# Antibody Fv designs against a DUF5776 domain-containing protein from an unclassified Bacillus

Target sequence: MPGSWINPQNNTSAKTPSTFLIRVKATELWYYNNSDWNAREGTAKKGDVFTVVDTLTVNGSKMYELKSGAYITANPKYVEIV

Starting Fv, numbered sequentially along each chain: VH: EVKLVESGGGLVAPGGSLKLSCAASGFTVSKFLMSWVRQTPEKRLEWVAYIYSSRGSTYYPDTVKGRFTISRDNAKNTLYLQMSSLKSEDTAIYYCIRSTLSSSYWGQGTTLTVSS VL: DVLMTQTPLSLPVSLGDQASISCRSSQTLLYENYNPDLEWYLQKPGQSPKLLIYRVSNRASGVPDRFSGSGSGTDFTLKISRVEAEDLGVYYCFQSYYDPDTFGGGTKLEIK

This is the structural model for those sequences.
């Protein structure tokens, strides 16, 4: 499964996949409606918290896949794990 | 224009199988979170399957786990729900959905009736 | 599973009235001061559900500003400041903070 912290994508009904929370550090930060850096949907604000279900590499940069079906940068300059 | 068209519903006996299809246009199915939600005759809404974009990871509630399988065919830009071991409580309208944080596109639904 | 309890089950109104619909979760949806993944949907007669509100209080595109959402913890509210005929139908709340994702049982907004 996702990222360096996560257990594998072994999704059984008895085991919850490793998910985690992130908080937006930037005053304003793009989120995307799919796993594509050109697919901007809107902006998140400083303090917003999201649930991450996977970490992807998209064109050489890490992107968090959110439980909601949105996508956001994994860059620790702009988001932090809570 | 985003468009989702479900098909494949019908009347099935208990224990039977049926495969629903959702033809998508105006977007690439494999790029988005796709899901199935059903609406029972009592008008309750229940999530039944997700398939996530990149790795195609799938998730199901315990009520359908092991009986239902969500999948996609990227060449046909089509989402599927394979259902087996059907029970009367699976009777519902099944909606195909594309979801993001701030938007949700629903098809018009296809009806499954499970009856002896 | 997180139970989402909506009240009332049926809400008769006159056009132009303010309406208020409650959704209560069986568990706190957020343990700090952040808007959880709590949504409101409207299903008009003969239609599929449409998203009205996401993350407690944000209106989806095209949703009139007479709709507002609020709440935190376990208690969430959808308000309609001036009910119009196009607002009639069944309202559902939805949480996706805890697995499995769950809907409320619905509140029917109707003329009386």
């Amino acid at each position: 499964m996702p990222g360096s912290w996560i257990n594998p994508q072994n999704n059984t009904s008895a085991k919850t996949p490793s998910t985690f929370l992130i908080r937006v550090k930037a005053t304003e930060l793009w989120y995307y409606n799919n796993s594509d850096w050109n697919a901007r949907e809107g902006t998140a604000k400083k303090g917003d918290v999201f649930t991450v279900v996977d970490t992807l590499t998209v064109n050489g940069s890490k992107m968090y896949e959110l439980k909601s079906g949105a996508y956001i940068t994994a860059n620790p300059k702009y988001v932090e794990i809570v | 224009e985003v468009k989702l068209v479900e098909s494949g519903g019908g009347l099935v006996a208990p224990g039977g199988s049926l495969k629903l299809s959702c033809a998508a246009s105006g977007f690439t199915v494999s790029k988005f979170l796709m899901s199935w939600v059903r609406q029972t005759p009592e008008k309750r809404l229940e999530w039944v399957a997700y398939i996530y974009s990149s790795r195609g990871s799938t998730y199901y509630p315990d009520t359908v786990k092991g009986r239902f399988t969500i999948s996609r065919d990227n060449a046909k830009n089509t989402l599927y729900l394979q259902m087996s071991s059907l029970k009367s409580e699976d009777t519902a309208i099944y909606y195909c959905i594309r979801s993001t944080l701030s938007s949700s596109y629903w098809g018009q639904g296809t009806t499954l009736t499970v009856s002896s | 599973d997180v139970l989402m309890t909506q009240t009332p089950l049926s809400l008769p109104v006159s056009l132009g009235d303010q309406a208020s619909i409650s959704c209560r979760s069986s568990q706190t949806l957020l343990y700090e001061n952040y808007n959880p993944d709590l949504e409101w949907y409207l299903q008009k007669p003969g239609q599929s559900p449409k998203l009205l509100i996401y993350r407690v209080s944000n209106r989806a595109s095209g949703v009139p500003d007479r709709f507002s959402g609020s709440g935190s913890g376990t208690d969430f509210t959808l308000k309609i400041s001036r009910v119009e005929a196009e607002d009639l139908g069944v309202y559902y709340c939805f949480q996706s903070y805890y697995d499995p994702d769950t809907f409320g049982g619905g509140t029917k907004l109707e003329i009386k």

All structures and binding outcomes here were computed rather than measured.

## Phenylalanine in place of H:Ser53, proline in place of H:Thr100

What this mutant produced was far weaker predicted binding than the starting design, which remained the baseline. H:Ser53 in CDR-H2 had hydrogen-bonded to Ser35 and Glu65, and H:Thr100 in CDR-H3 to Glu41 (H: marks the heavy chain, L: the light chain, and unprefixed residues are the target's). Neither replacement side chain can donate a hydrogen bond, which may have mattered, but the mutant could not be placed reliably on the target.

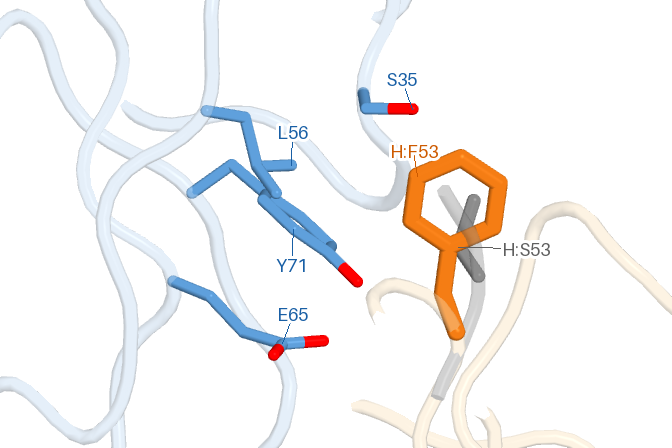
Phenylalanine in place of H:Ser53 near Ser35 and Glu65, with the old side chain gray, the new one orange and target residues blue. Throughout, dashed lines are the polar contacts of just the one model drawn; the text counts only contacts that most of the models share.

## Valine in place of H:Leu33, threonine in place of H:Ser103

Predicted binding deteriorated versus the baseline. Valine kept the CDR-H1 contact with Gly69, and threonine turned a glancing contact with Glu41 into a hydrogen bond. The pose moved, but these contacts did not explain the decline.

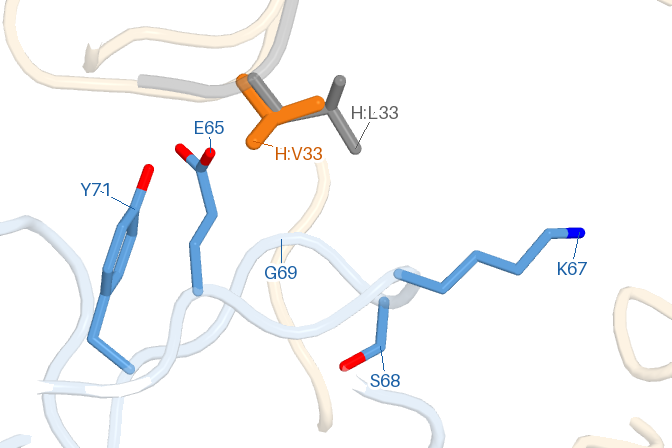
Valine in place of H:Leu33, with Gly69 and Tyr71.

## Alanines in place of H:Thr100 and H:Leu101, arginine in place of L:Tyr54

From what the model said, these changes likely diminished binding. H:Ala100 could not hydrogen-bond to Glu41, and H:Ala101 still met Tyr31 but no longer reached Phe50. Framework position L:54 only grazed the target with either residue, so the trimmed CDR-H3 was the likelier cause.

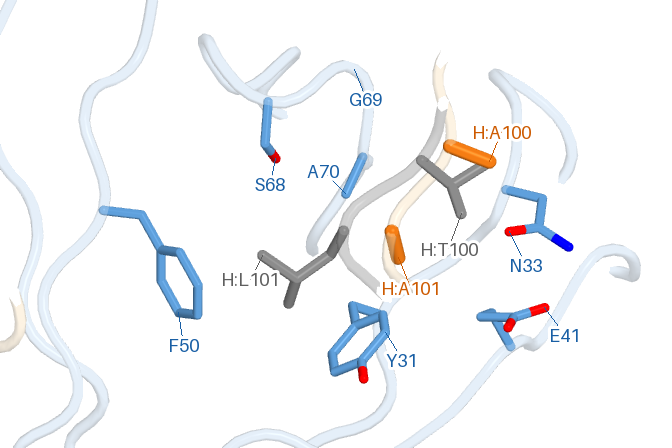
Alanines in place of H:Thr100 and H:Leu101, with Tyr31, Glu41 and Phe50.

## Tyrosine in place of H:Phe32, proline in place of H:Tyr52

What this pair produced was weaker predicted binding. H:Tyr32 added a hydrogen bond to Asn34, but H:Pro52 kept only the Val53 contact, giving up Glu65 and Lys67. The salt bridge from H:Arg55 to Asp54 also broke. The CDR-H2 losses probably outweighed the gains.

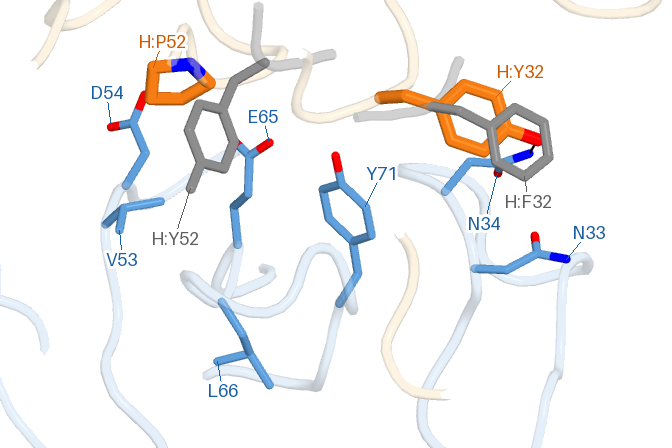
Tyrosine in place of H:Phe32 and proline in place of H:Tyr52, with Asn34, Val53 and Glu65.

## Glutamine in place of H:Ser53, serine in place of L:Tyr34

Predicted binding improved, and this mutant became the baseline. The longer glutamine kept serine's hydrogen bonds and also reached Tyr71. In CDR-L1, L:Ser34 gave up tyrosine's contacts with Arg23 and Gly47, but lay against Asp48 and hydrogen-bonded to the Val49 backbone. Either new bond could have helped.

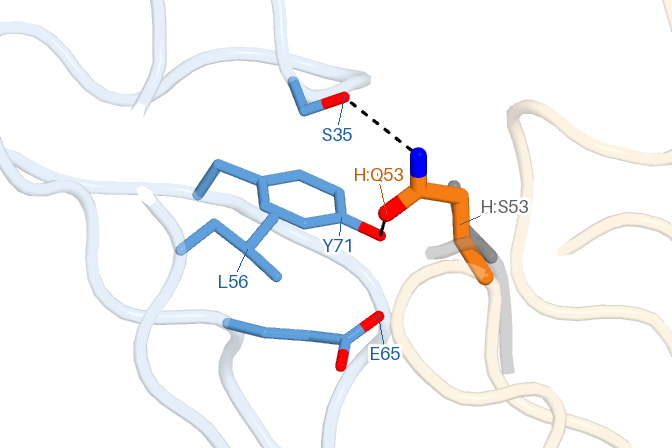
Glutamine in place of H:Ser53, with Ser35, Glu65 and Tyr71.

## Alanine in place of H:Leu33, threonine in place of H:Arg55, arginine in place of H:Ser102

According to the model, this mutant likely bound far more weakly. Alanine lost the Gly69 contact, and neutral threonine lost the Asp54 salt bridge. Despite its charge, H:Arg102 bonded to the backbone of Glu41 instead of its carboxylate, replacing serine's hydrogen bonding. Any of these could have contributed.

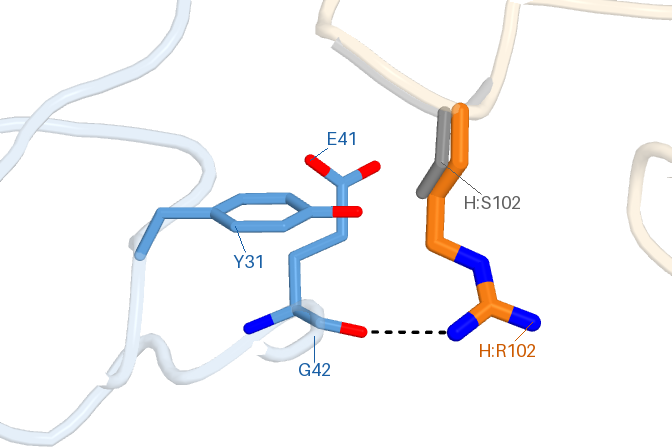
Arginine in place of H:Ser102, with Tyr31 and Glu41.

## Leucine in place of H:Ser102, lysine in place of L:Leu30, glutamine in place of L:Tyr98

What these changes produced was weaker predicted binding. H:Leu102 rested against Tyr31 and Glu41 without serine's hydrogen bonds. The light-chain positions had little or no target contact before or after, which suggested that Glu41 missed its hydroxyl partner.

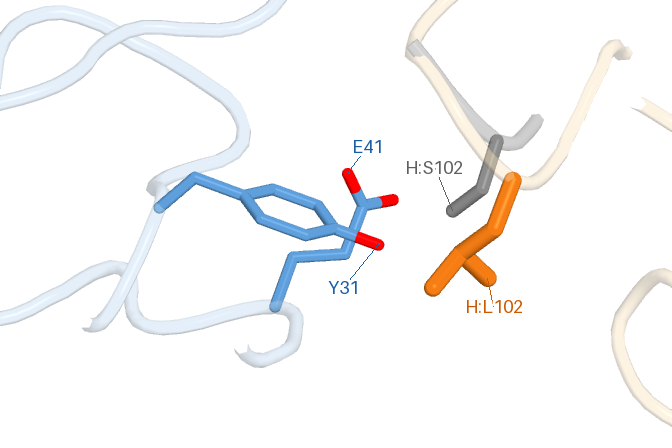
Leucine in place of H:Ser102, with Tyr31 and Glu41.

## Aspartate in place of L:Glu32

Predicted binding held steady, and the baseline was kept. The shorter acid preserved the salt bridge from CDR-L1 to Arg23 and added contact with Val49. Side-chain length seemed to matter little while the charge remained.

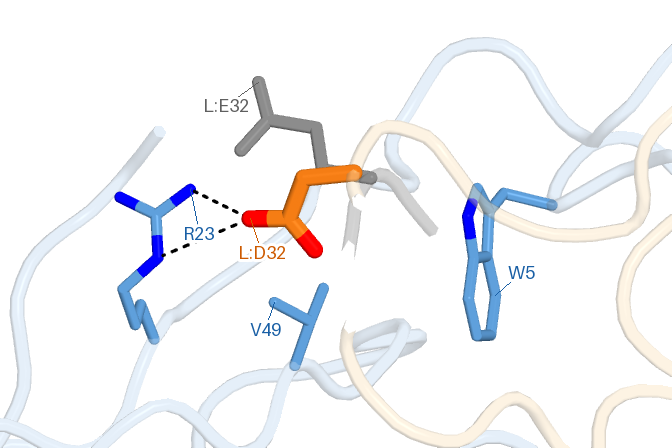
Aspartate in place of L:Glu32, with Arg23 and Val49.

## Arginine in place of H:Tyr50, threonine in place of H:Ser54, histidine in place of L:Tyr54

The model indicated little effect on binding, and none of these changes was kept. H:Arg50 brought a positive charge near Lys67, H:Thr54 held Glu65 but lost the hydrogen bond to Asp54, and L:His54, like tyrosine, only brushed Tyr31. A new salt bridge between L:Arg55 and Asp48 may have offset the drawbacks.

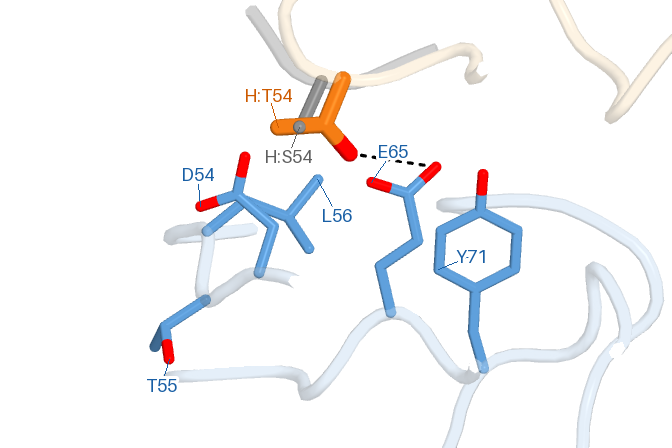
Threonine in place of H:Ser54, with Asp54, Leu56 and Glu65.

## Alanine in place of L:Ser34, arginine in place of L:Ser96

What this pair produced was essentially unaltered predicted binding, so the baseline stayed. Alanine still touched Val49 but lost the hydrogen bond. In CDR-L3, L:Arg96 bonded to the Lys67 backbone and added contact with Ser68, possibly compensating.

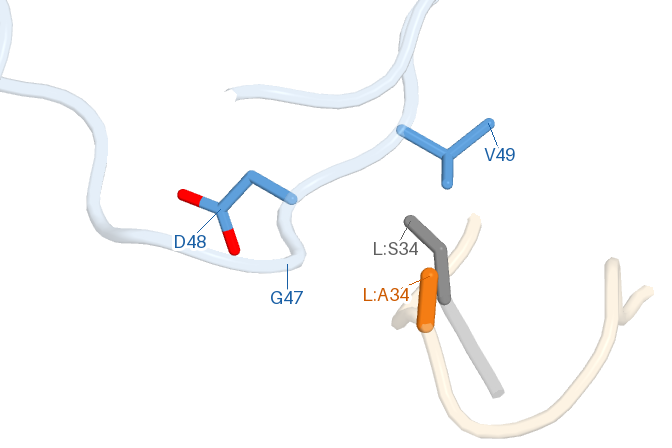
Alanine in place of L:Ser34, with Asp48 and Val49.

## Arginine in place of H:Tyr52

Predicted binding improved, making this the new baseline. Tyrosine had lain against Val53, Glu65 and Lys67 and bonded to the Lys67 backbone. Arginine preserved that grip while adding a salt bridge to Glu65 and a hydrogen bond to the Leu66 backbone. Its positive, hydrogen-donating tip plausibly suited this cluster of oxygens. Neighboring H:Gln53 traded its bonds to Ser35 and Glu65 for one to the Gly69 backbone.

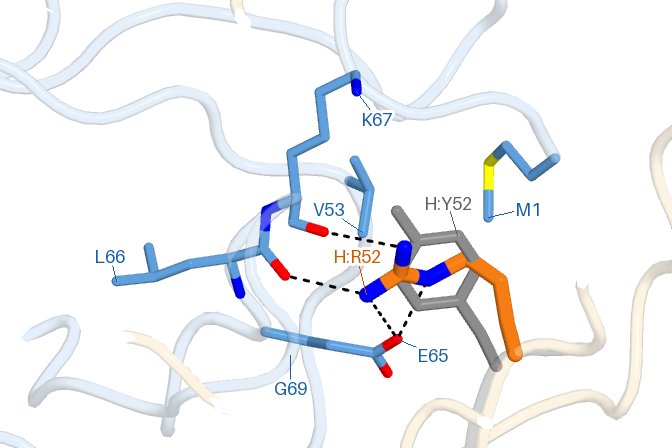
Arginine in place of H:Tyr52, with Glu65, Leu66 and Lys67.

## Asparagine in place of H:Gln53, arginine in place of L:Tyr31, phenylalanine in place of L:Ser96

From what the model said, these changes likely enhanced binding, and all were carried forward. The shorter amide at H:53 kept its bonds to Gly69 and Tyr71. L:Phe96 added packing against Lys67 and Ser68, whereas L:Arg31 abandoned tyrosine's contacts with Leu21, Val49 and Val82. As the pose shifted, L:Arg55 paired with Asp48 and L:Tyr97 bonded to Lys67, which lost its salt bridge to L:Asp101. No single change could be credited.

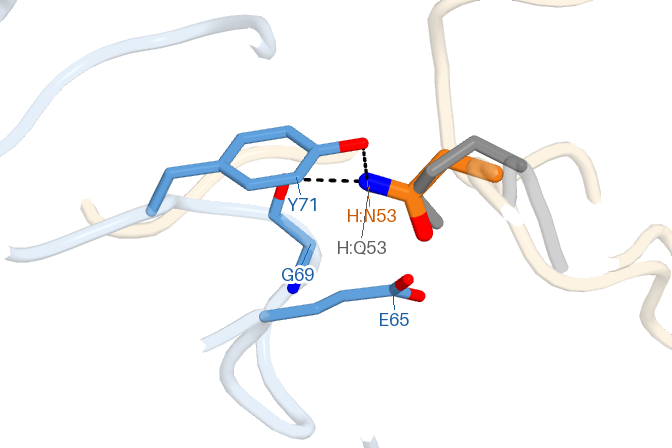
Asparagine in place of H:Gln53, with Glu65, Gly69 and Tyr71.

## Asparagine in place of H:Arg52, proline in place of H:Ser99

What this mutant produced was far weaker predicted binding. Short, neutral H:Asn52 bonded to Asp54 but lost arginine's hold on Glu65, Leu66 and Lys67. Position H:99 only skimmed Ser68 and Gly69 either way. Losing arginine was the likelier cause, although proline may also have constrained CDR-H3.

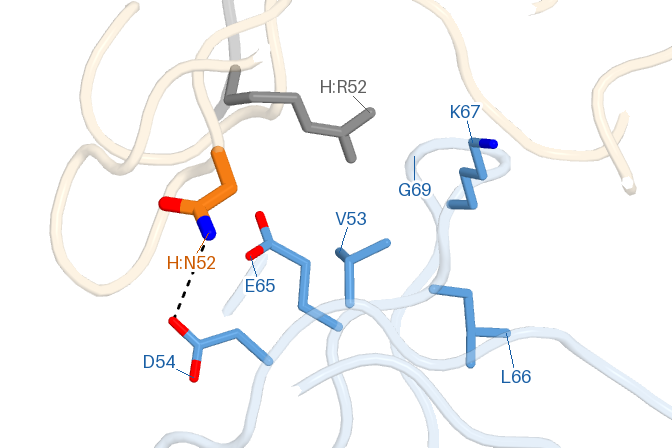
Asparagine in place of H:Arg52, with Asp54, Glu65 and Lys67.

## Isoleucine in place of L:Leu30, tyrosine in place of L:Arg55

Predicted binding fell below the baseline. In CDR-L2, tyrosine kept the Phe50 contact and the bond to the Val49 backbone, but could not form the Asp48 salt bridge. Isoleucine lost leucine's contact with Val49, and L:Ser34 lost its hydrogen bond there, so the hold on this strand probably loosened.

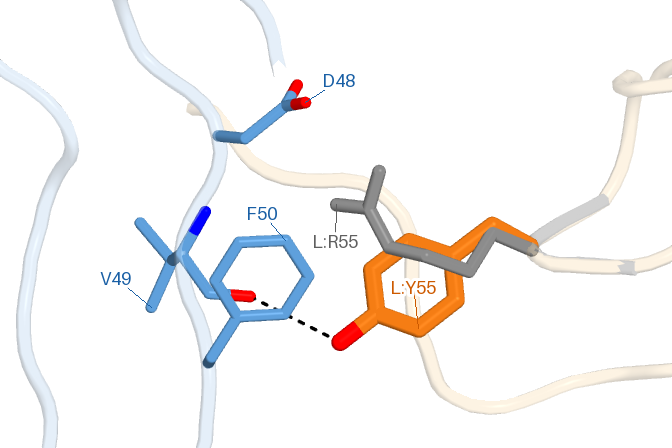
Tyrosine in place of L:Arg55, with Asp48, Val49 and Phe50.

## Glycine in place of H:Ser99, alanine in place of H:Leu101, aspartate in place of L:Ser34

In the model, these changes likely diminished binding. Glycine had little contact to lose, but H:Ala101 gave up Phe50 and Ser68. L:Asp34 exchanged the Val49 hydrogen bond for a salt bridge with Arg23. Both mutants with H:Ala101 fared worse, hinting that leucine's bulk mattered, though that change was never tested alone.

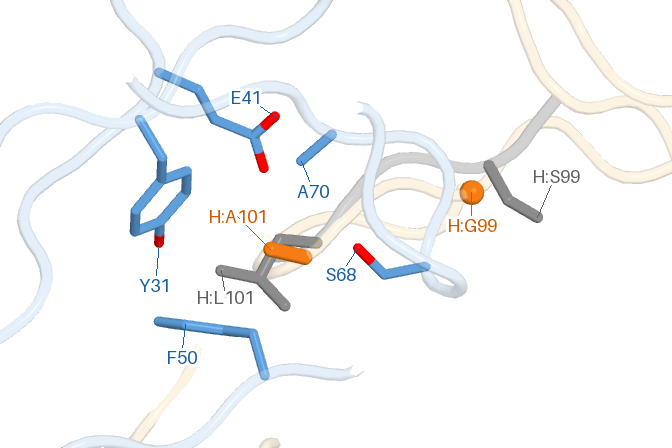
Glycine in place of H:Ser99 and alanine in place of H:Leu101, with Tyr31, Phe50 and Ser68.

## Arginine in place of H:Thr100, leucine in place of L:Phe96

What this pair produced was far weaker predicted binding. H:Arg100 lay against Asn33 and Glu41 but formed neither threonine's hydrogen bond nor a salt bridge. L:Leu96 lost the packing against Lys67, and CDR-H2 shed contacts with Glu65 and Gly69. The bulky arginine may have displaced the binder.

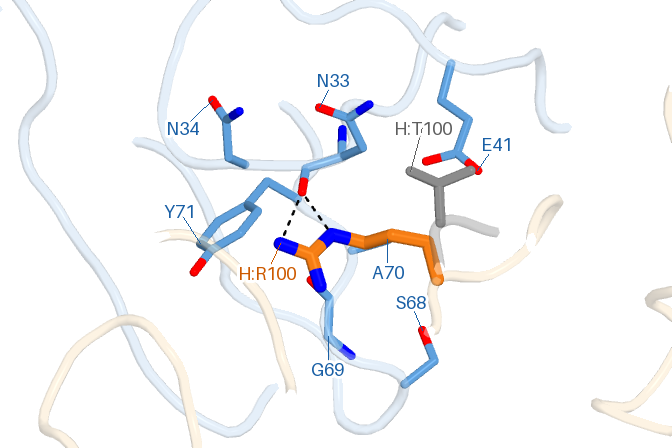
Arginine in place of H:Thr100, with Asn33 and Glu41.

## The final design and what the predictions favored

The best design carried H:Arg52, H:Asn53, L:Arg31, L:Ser34 and L:Phe96. It had a confidently modelled interface and was predicted to bind far better than the starting Fv.

Final sequence: VH: EVKLVESGGGLVAPGGSLKLSCAASGFTVSKFLMSWVRQTPEKRLEWVAYIRNSRGSTYYPDTVKGRFTISRDNAKNTLYLQMSSLKSEDTAIYYCIRSTLSSSYWGQGTTLTVSS VL: DVLMTQTPLSLPVSLGDQASISCRSSQTLLRENSNPDLEWYLQKPGQSPKLLIYRVSNRASGVPDRFSGSGSGTDFTLKISRVEAEDLGVYYCFQFYYDPDTFGGGTKLEIK

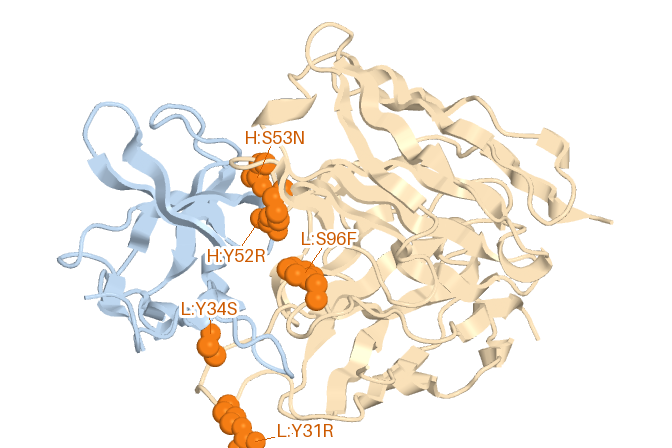
The final complex, with the target pale blue, the binder pale orange and side chains that differ from the start as orange spheres.

The predictions favored a polar CDR-H2 facing Asp54 and Glu65. Arginine at H:52 was the only gain traced to a single change. It was flanked by an amide at H:53 for Gly69 and Tyr71, a hydroxyl at H:54, and arginine at H:55 for Asp54. In CDR-H3, they favored small hydroxyl residues at H:100 and H:102 for Glu41, with leucine at H:101 against Tyr31 and Phe50. Leucine at H:33 covered Gly69.

On the light chain, the favored arrangement had either acid at L:32 for Arg23, a small residue at L:34 beside Val49, and arginine at L:55 for Asp48. Phenylalanine at L:96 and aspartate at L:99 engaged Lys67.

The predictions argued against prolines in CDR-H2 and CDR-H3, bulky residues at H:100 or H:102, shortening H:Leu33 or H:Leu101, and removing the arginines that paired with target acids. Those cautions came from mutants with several changes, so each remained an inference.